Mutations at the interface of an antibody Fv with a cytochrome b5 heme-binding domain

The starting design was an antibody Fv that sat against helices and loops of a cytochrome b5 heme-binding domain-containing protein, with VH supplying most of the contact. Every structure and outcome described here was a model prediction, not an experimental result.

Target sequence: MEFTPAQLIQYNGTDPSKPIYVAIKGRVFDVTTGKSFYGPGGAYAMFAGKDASRALAKMSKNDDDVTPSLDGLTEKEMGVLSDWEKKFEAKYPVVGRVV

Starting design: VH: EVQLVESGGGLVQPGGSLRLSCVASGFDFRYSIMNWVRQAPGKGLEWLSYIHHNSRYTYYADSVKGRFTISRDNAKNSMYLQMNSLRAEDTAVYYCVRNILVEILGVPDPVLGSWGQGTLVTVSS VL: DIVMTQSPLSLPVTPGEPASISCRSSQSLYLLRLNELDWYLQKPGQSPQLLIYLASNRASGVPDRFSGSGSGTDFTLKISRVEAEDVGVYYCMQNYKLPTFGQGTRLEIK

Modelled complex:
């Protein structure tokens, strides 16, 4: 399934009838079982409905870092992002891609 | 208080079928990852299957893939294990297990946290 | 599959003495600066219970005489002073991929 950024934001947990999605390197993960973290009021709610690649690479919860941009990331930060991908792949279903 | 109550165990012949149930309370079942884990008499633990918030996302150990089907009914706070083509090796206590969510060093992680009392399945001629 | 190997498989201990249980994985469990290794205790006649998660973190209600350590492929559970209530079978489990358990270590009072 393919999502535009505008479509993806609809899955940010604000509509309880919809699942919660987070994108990492363009892959969209269903994180609904992580609602306590990614849903409204959760510690990682800023990631819901967005591509969180840069924020995860930097271990950042700053809203300005919640973007798909990998520009200027160090080798260590790219390694951290790769590890987040492995963790999400092991714990959450992939439901599509951002286009 | 979290409670997980398994039922449906019993004696069944090889090649037979059995359906286990787990009724949950004390947490929001709709958003929890649920698991089945078994333990043969006098033996260790074996993880069998888990299911995400809906029945579409299911995962199985190789030992039961194709024979067992995990499912859930969120309206009834219930999880099920349909066991087909049963073998003597499937004789075990079957546990319903709920994941809990933890966070260490800014990394959230699901962990097998809450276990039911188990239900015994005996496969014998 | 990731194979988890425990030693010893049987561990008789004098009350008040320390105990140590080893767990080895067939591949590294290290991810995001954490190790995807959990420990469970099954007391006689009871369901398993979570004891240690992510190699070194005690679950709620677990006494501080229990500690976990290790990284990568080698992990250790220690009990600083064994009490009678600690009798049971201890399991390590990897959660790096689909879960697999070690064979268990039976701790008994001698």
């Amino acid at each position: 399934m393919e999502f535009t950024p505008a479509q993806l934001i609809q899955y940010n947990g604000t509509d309880p009838s919809k699942p919660i999605y987070v994108a990492i390197k363009g892959r969209v993960f269903d994180v609904t079982t992580g609602k306590s973290f990614y849903g409204p009021g959760g510690a990682y709610a800023m990631f819901a409905g967005k591509d969180a690649s840069r924020a995860l690479a930097k271990m950042s919860k700053n809203d300005d870092d919640v973007t798909p941009s990998l520009d200027g990331l160090t080798e260590k930060e790219m390694g951290v992002l790769s590890d987040w991908e492995k963790k999400f792949e092991a714990k959450y279903p992939v439901v599509g891609r951002v286009v | 208080e979290v409670q997980l109550v398994e039922s449906g165990g019993g004696l069944v012949q090889p090649g037979g079928s059995l359906r286990l149930s787990c009724v949950a309370s004390g947490f929001d079942f709709r958003y929890s990852i649920m698991n089945w884990v078994r333990q043969a008499p006098g033996k260790g633990l074996e993880w069998l299957s888990y299911i995400h918030h809906n029945s579409r996302y299911t995962y199985y150990a190789d030992s039961v893939k194709g024979r067992f089907t995990i499912s859930r009914d969120n309206a009834k706070n219930s999880m099920y294990l349909q066991m087909n083509s049963l073998r003597a090796e499937d004789t075990a206590v079957y546990y319903c297990v709920r994941n809990i969510l933890v966070e260490i060093l800014g990394v959230p992680d699901p962990v097998l946290g809450s276990w039911g009392q188990g239900t015994l399945v005996t496969v014998s001629s | 599959d990731i194979v988890m190997t425990q030693s010893p498989l049987s561990l008789p201990v004098t009350p008040g003495e320390p105990a140590s249980i080893s767990c080895r994985s067939s591949q590294s469990l290290y991810l995001l600066r954490l190790n995807e290794l959990d420990w469970y205790l099954q007391k006689p006649g009871q369901s398993p219970q979570l004891l240690i998660y992510l190699a070194s973190n005690r679950a709620s209600g677990v006494p501080d005489r229990f500690s976990g350590s290790g990284s990568g492929t080698d992990f250790t559970l220690k009990i600083s002073r064994v009490e009678a209530e600690d009798v049971g079978v201890y399991y390590c489990m990897q959660n790096y991929k689909l879960p697999t358990f070690g064979q268990g270590t039976r701790l008994e009072i001698k």

Residues are numbered sequentially along each chain; binder residues carry VH or VL, and all others belong to the target. CDR-H3 lay across Phe37, Tyr44 and Trp84 and reached Lys87 and Lys91. CDR-H1 and CDR-H2 covered the surface around Thr33 and Pro93, while CDR-L1 rested on the helix bearing Asp83 and Lys87. Each variant was made from, and compared with, the best design so far.

VH S55D changed a CDR-H2 serine that had no stable contact with the target. For binding, the mutation was predicted to be beneficial, and it was kept. The aspartate made no stable contact either. Nearby VH His53 gained packing against Asp30, so any effect was probably indirect.

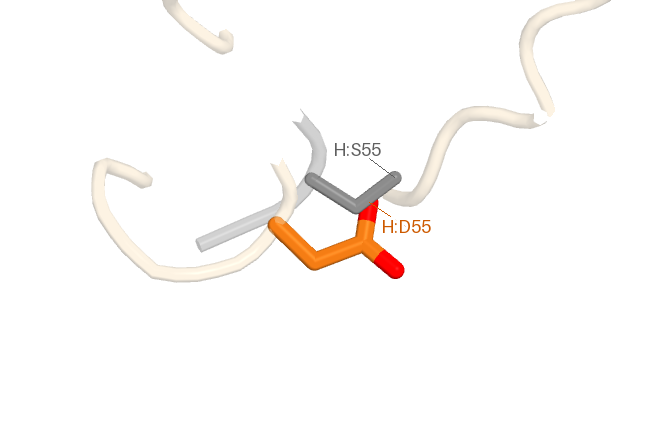
VH S55D, with the old side chain gray and the new one orange; target residues, otherwise blue, are too distant to appear. The close-ups each come from a single predicted structure, whose polar contacts are dashed; the text follows the consensus of the predictions, so the two can differ.

VH I33E put a charge in place of a CDR-H1 isoleucine that rested on Thr33. Binding was expected to be far weaker than that of the best design so far. No reliable complex was obtained, perhaps because a carboxylate is costly to shield from water.

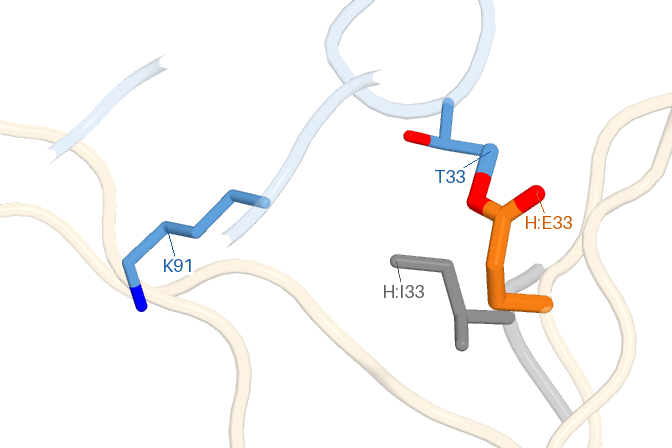
VH I33E beside target Thr33 and Lys91.

VH Y57V removed a CDR-H2 ring that lay across Pro93 and Val95. In the prediction, this left the Fv binding much less tightly. Valine reached only Pro93, and VH His53 lost its packing on Asp30, suggesting that this patch needed a broader side chain.

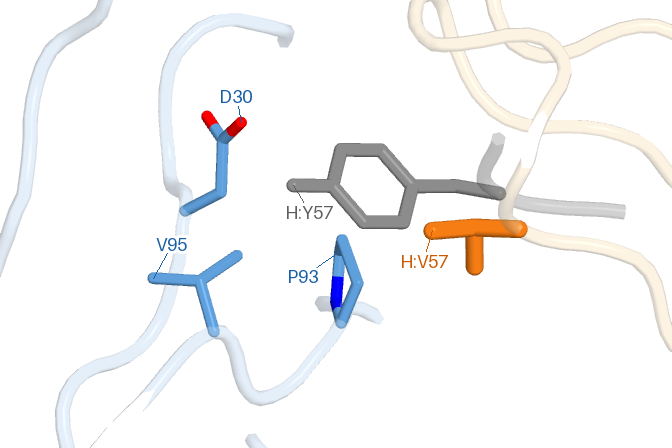
VH Y57V with target Asp30, Pro93 and Val95.

VL L32N replaced a CDR-L1 leucine nestled against Asp83, Trp84 and Lys87. After the mutation, the computed affinity was far lower. The Fv could not be placed with confidence; a polar amide was presumably a poor substitute for leucine beside the tryptophan.

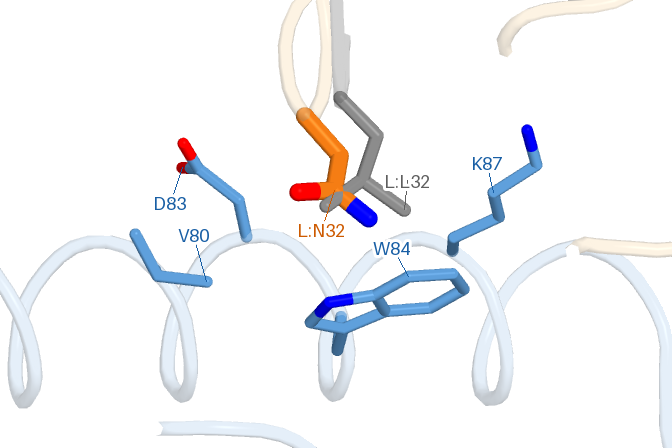
VL L32N with target Val80, Asp83, Trp84 and Lys87.

VL L32F exchanged the same leucine for an aromatic residue. It was expected to lower affinity sharply. The ring met the same target residues, but VH Tyr50 and VH His52 lost their hydrogen bonds to the backbone of Ala90 and Lys91, and VH Val107 left Trp84. The added bulk may have shifted the whole Fv.

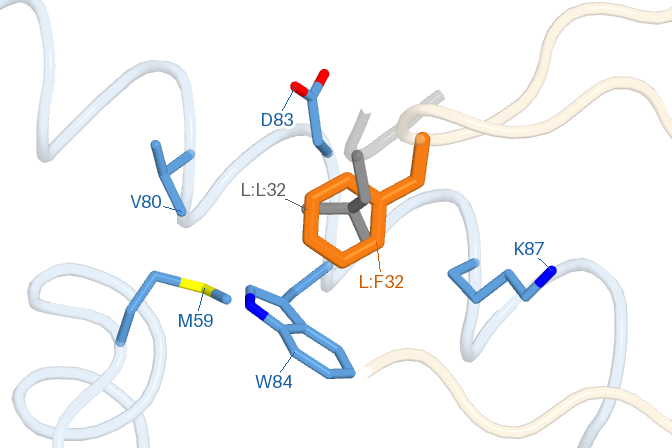
VL L32F among target Met59, Asp83, Trp84 and Lys87.

VH D28E/L101E altered a CDR-H1 aspartate with no lasting contact and a CDR-H3 leucine that lay on Phe37. Its predicted binding was judged better, and both mutations were carried forward. VH Glu28 formed a salt bridge with Lys35, plausibly through its longer reach, and VH Glu101 still lay on Phe37. VH His52 gained Tyr92, while VH Asp109 lost a salt bridge to Lys91. Neither mutation was tested alone.

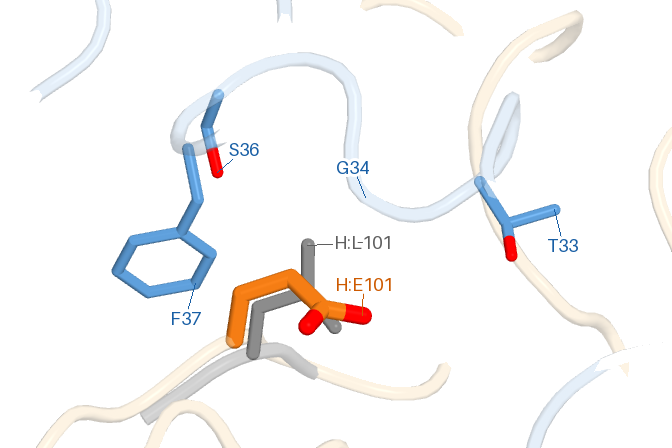
VH L101E with target Thr33, Gly34, Ser36 and Phe37.

VH V107L/VL L31F enlarged a valine that touched Trp84 and a leucine that touched Asp83, Lys86 and Lys87. For binding, the pair was predicted to be strongly detrimental. No dependable placement emerged. Crowding against the helix was a possible cause, although the two mutations could not be separated.

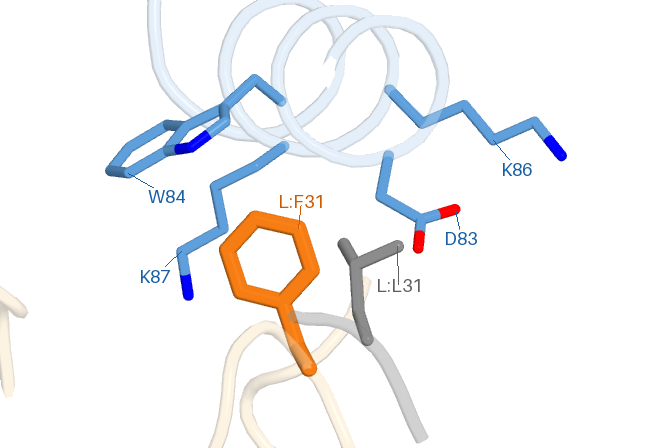
VL L31F with target Asp83, Trp84, Lys86 and Lys87.

VH Y57W substituted a larger ring for the tyrosine on Pro93 and Val95. Binding was expected to be about on par with the best design so far, and the tyrosine stayed. Tryptophan covered both residues, as valine had not, so an aromatic face seemed to matter more than additional size.

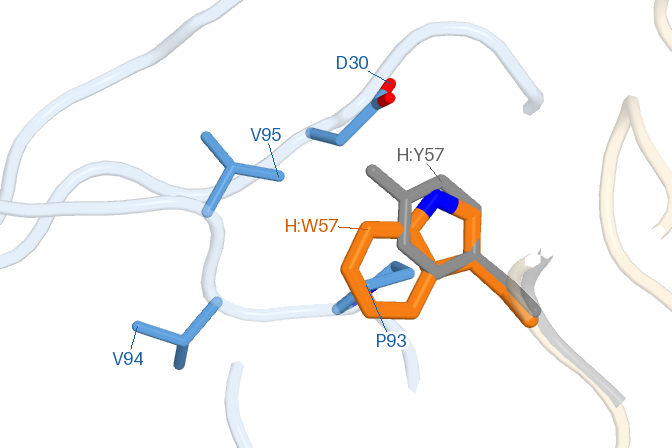
VH Y57W with target Asp30, Pro93, Val94 and Val95.

VH D109H removed the CDR-H3 carboxylate that formed a salt bridge with Lys87. As modelled, the variant bound less tightly. Histidine only grazed the lysine, and packing was lost between VH His52 and Thr33 and between VH Pro108 and Tyr44. The missing charge pair was the likeliest explanation.

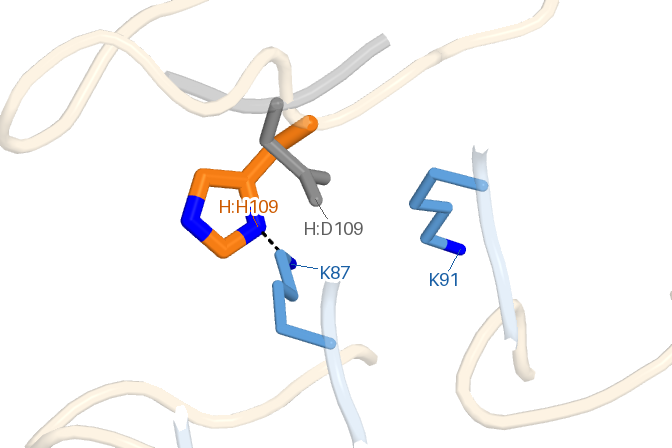
VH D109H beside target Lys87 and Lys91.

VH R30L replaced a CDR-H1 arginine that just brushed Pro16. Afterwards the predicted affinity was about the same, and the mutation was not adopted. Leucine found no stable partner, and VL Glu36 lost a salt bridge to Lys91. This peripheral position appeared to contribute little.

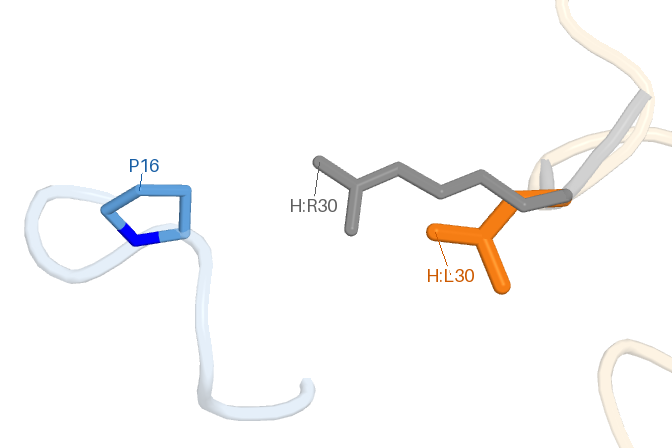
VH R30L near target Pro16.

VL L31S shortened the leucine lying along Asp83, Lys86 and Lys87. It was expected to lower affinity. Serine held none of these contacts, although VH Val107 gained one with Lys87. The leucine probably helped by covering the aliphatic stems of these charged side chains.

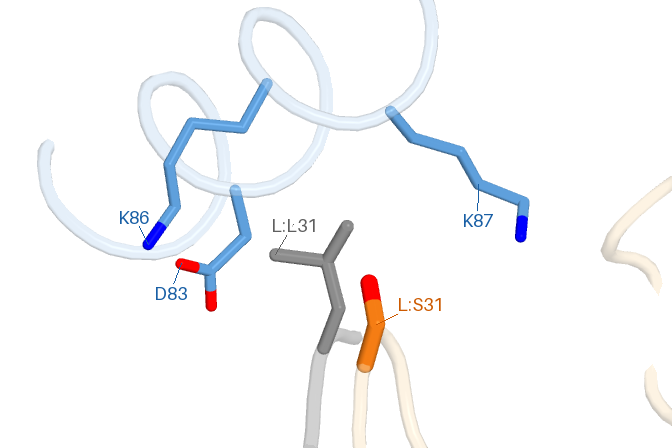
VL L31S with target Asp83, Lys86 and Lys87.

VL L32F was tried again, now alongside VH Glu28 and VH Glu101, replacing the leucine on Asp83, Trp84 and Lys87. Its modelled binding was judged far worse. Phenylalanine lost Lys87, which VH Val107 picked up; VL Leu31 left Asp83, and VH His52 let go of Lys91 and Tyr92. In both backgrounds, the ring seemed to disturb distant contacts.

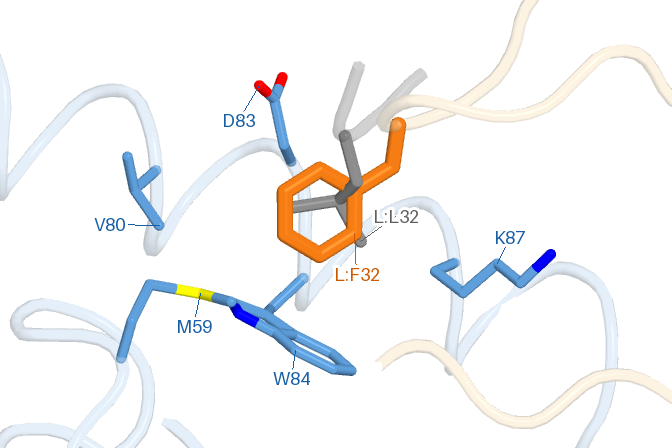
VL L32F with target Met59, Val80, Asp83, Trp84 and Lys87.

VH Y31I/Y57R replaced two tyrosines, one against Thr32 and Lys35 and the other against Pro93 and Val95. The predicted effect on binding was severely detrimental. The complex could not be modelled reliably. Loss of aromatic packing was a reasonable explanation, but the share of each mutation remained unknown.

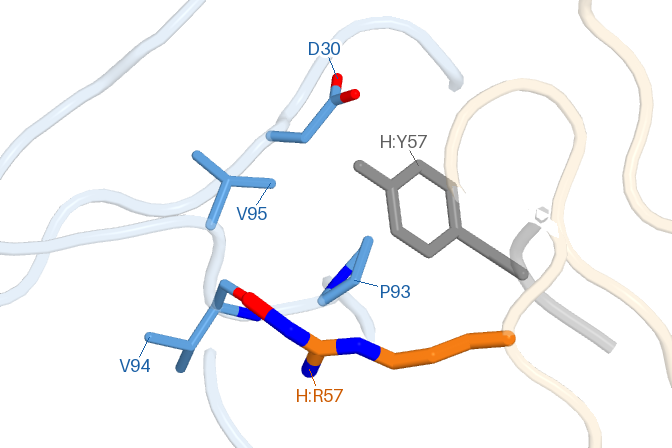
VH Y57R with target Asp30, Pro93, Val94 and Val95.

VH S32R/V107T changed a serine at the fringe of Thr33 and the valine on Trp84. Binding was expected to be much weaker than that of the best design so far. Arginine likewise only skimmed Thr33, and threonine touched both Trp84 and Lys87. These contacts did not explain the loss.

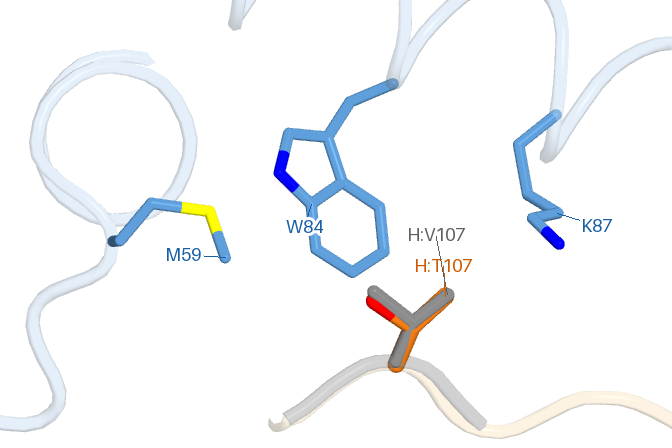
VH V107T with target Met59, Trp84 and Lys87.

VH V107G removed the side chain that rested on Trp84. According to the prediction, the Fv then bound far less tightly. Glycine made only glancing contacts, VH Pro108 traded Trp84 for Tyr38, and VH Glu103 and VH His52 lost packing on Tyr44 and Tyr92, respectively. A regained salt bridge from VH Asp109 to Lys91 did not compensate. The valine may have both covered the tryptophan and stiffened the loop.

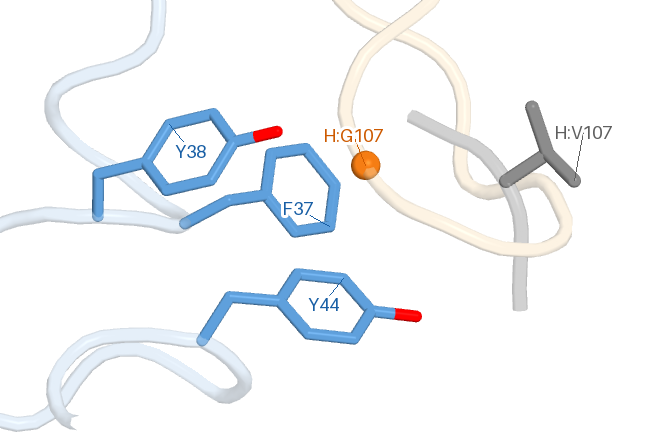
VH V107G, with the old binder laid onto the new pose, near target Phe37, Tyr38 and Tyr44.

VH P108D replaced the proline seated among Phe37, Tyr44 and Trp84. After this mutation, the computed affinity was much lower. Aspartate gained a salt bridge to Lys91 and hydrogen bonds with Lys87 and Tyr92, but lost Trp84, and VL Glu36 lost its own bridge to Lys91. The new polar bonds probably could not repay the cost of exchanging a rigid ring for a charge in an aromatic pocket.

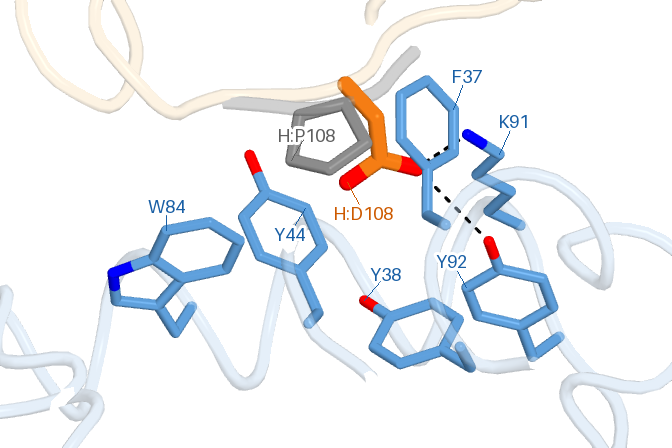
VH P108D among target Phe37, Tyr44, Trp84, Lys91 and Tyr92.

VH P110F replaced a CDR-H3 proline that touched only Lys91. It was expected to raise affinity, and it was kept. Phenylalanine retained Lys91 and reached Thr33, Phe37 and Tyr92, while VH Asp109 regained its salt bridge to Lys91. Filling this space apparently outweighed the loss of hydrogen bonds from VH His52 and VL Asn95 to Lys91, and of VH His52 packing on Tyr92.

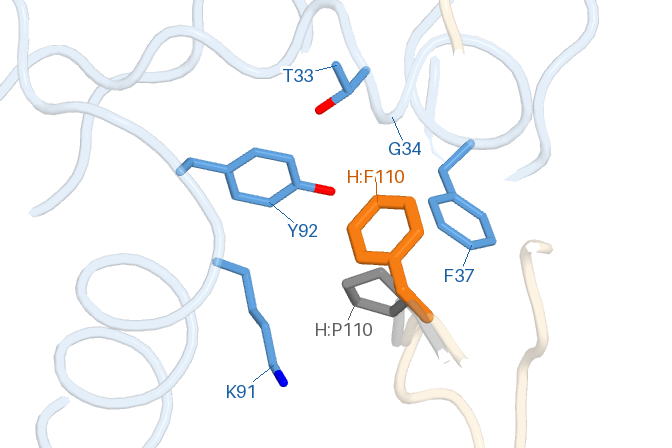
VH P110F among target Thr33, Phe37, Lys91 and Tyr92.

VH P108Y put an aromatic residue in place of the proline on Phe37, Tyr44 and Trp84. Its predicted binding was judged far worse. Tyrosine kept Phe37 and Tyr44 but met Tyr38 instead of Trp84, and VH Glu103 no longer packed against Tyr44. Aspartate had also cost both of those contacts, which suggested that the pocket suited proline's compact shape.

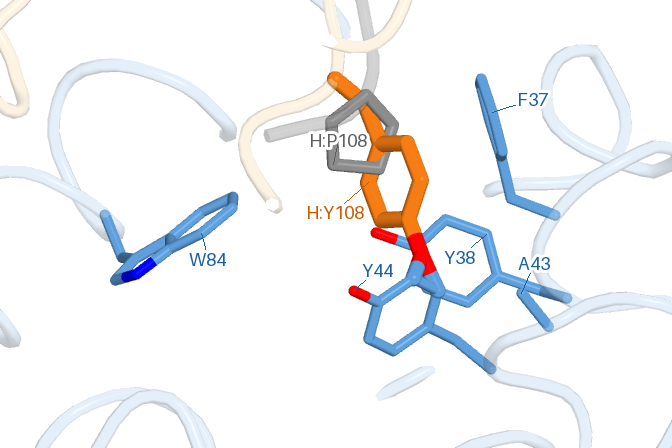
VH P108Y among target Phe37, Tyr38, Tyr44 and Trp84.

The best design overall was VH D28E/S55D/L101E/P110F, with VL unchanged. It was predicted to bind far better than the starting design, through a confidently modelled interface.

Final design: VH: EVQLVESGGGLVQPGGSLRLSCVASGFEFRYSIMNWVRQAPGKGLEWLSYIHHNDRYTYYADSVKGRFTISRDNAKNSMYLQMNSLRAEDTAVYYCVRNIEVEILGVPDFVLGSWGQGTLVTVSS VL: DIVMTQSPLSLPVTPGEPASISCRSSQSLYLLRLNELDWYLQKPGQSPQLLIYLASNRASGVPDRFSGSGSGTDFTLKISRVEAEDVGVYYCMQNYKLPTFGQGTRLEIK

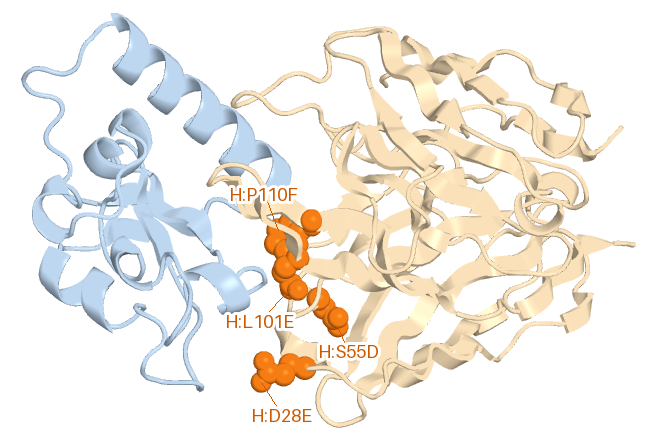
The final complex, with the target pale blue, the binder pale orange and side chains that differ from the start as orange spheres.

The predictions favored a closely fitted nonpolar core on this target: a small branched VH Val107 and an aliphatic VL Leu32 on Trp84, a compact VH Pro108 in the aromatic pocket, and VL Leu31 along the helix. Added bulk paid off at VH position 110, where phenylalanine reached Phe37 and Tyr92. On the flank, they favored an aromatic ring at VH position 57 over Pro93 and Val95, and nonpolar VH Ile33 on Thr33.

Acidic side chains suited the target's lysines, with VH Asp109 and VL Glu36 facing Lys87 and Lys91, and VH Glu28, tested only together with VH Glu101, facing Lys35. The predictions argued against acidic residues at VH positions 33 and 108, aromatic rings at VL position 32 and VH position 108, removing the charge of VH Asp109, and trimming VH Tyr57, VH Val107 or VL Leu31.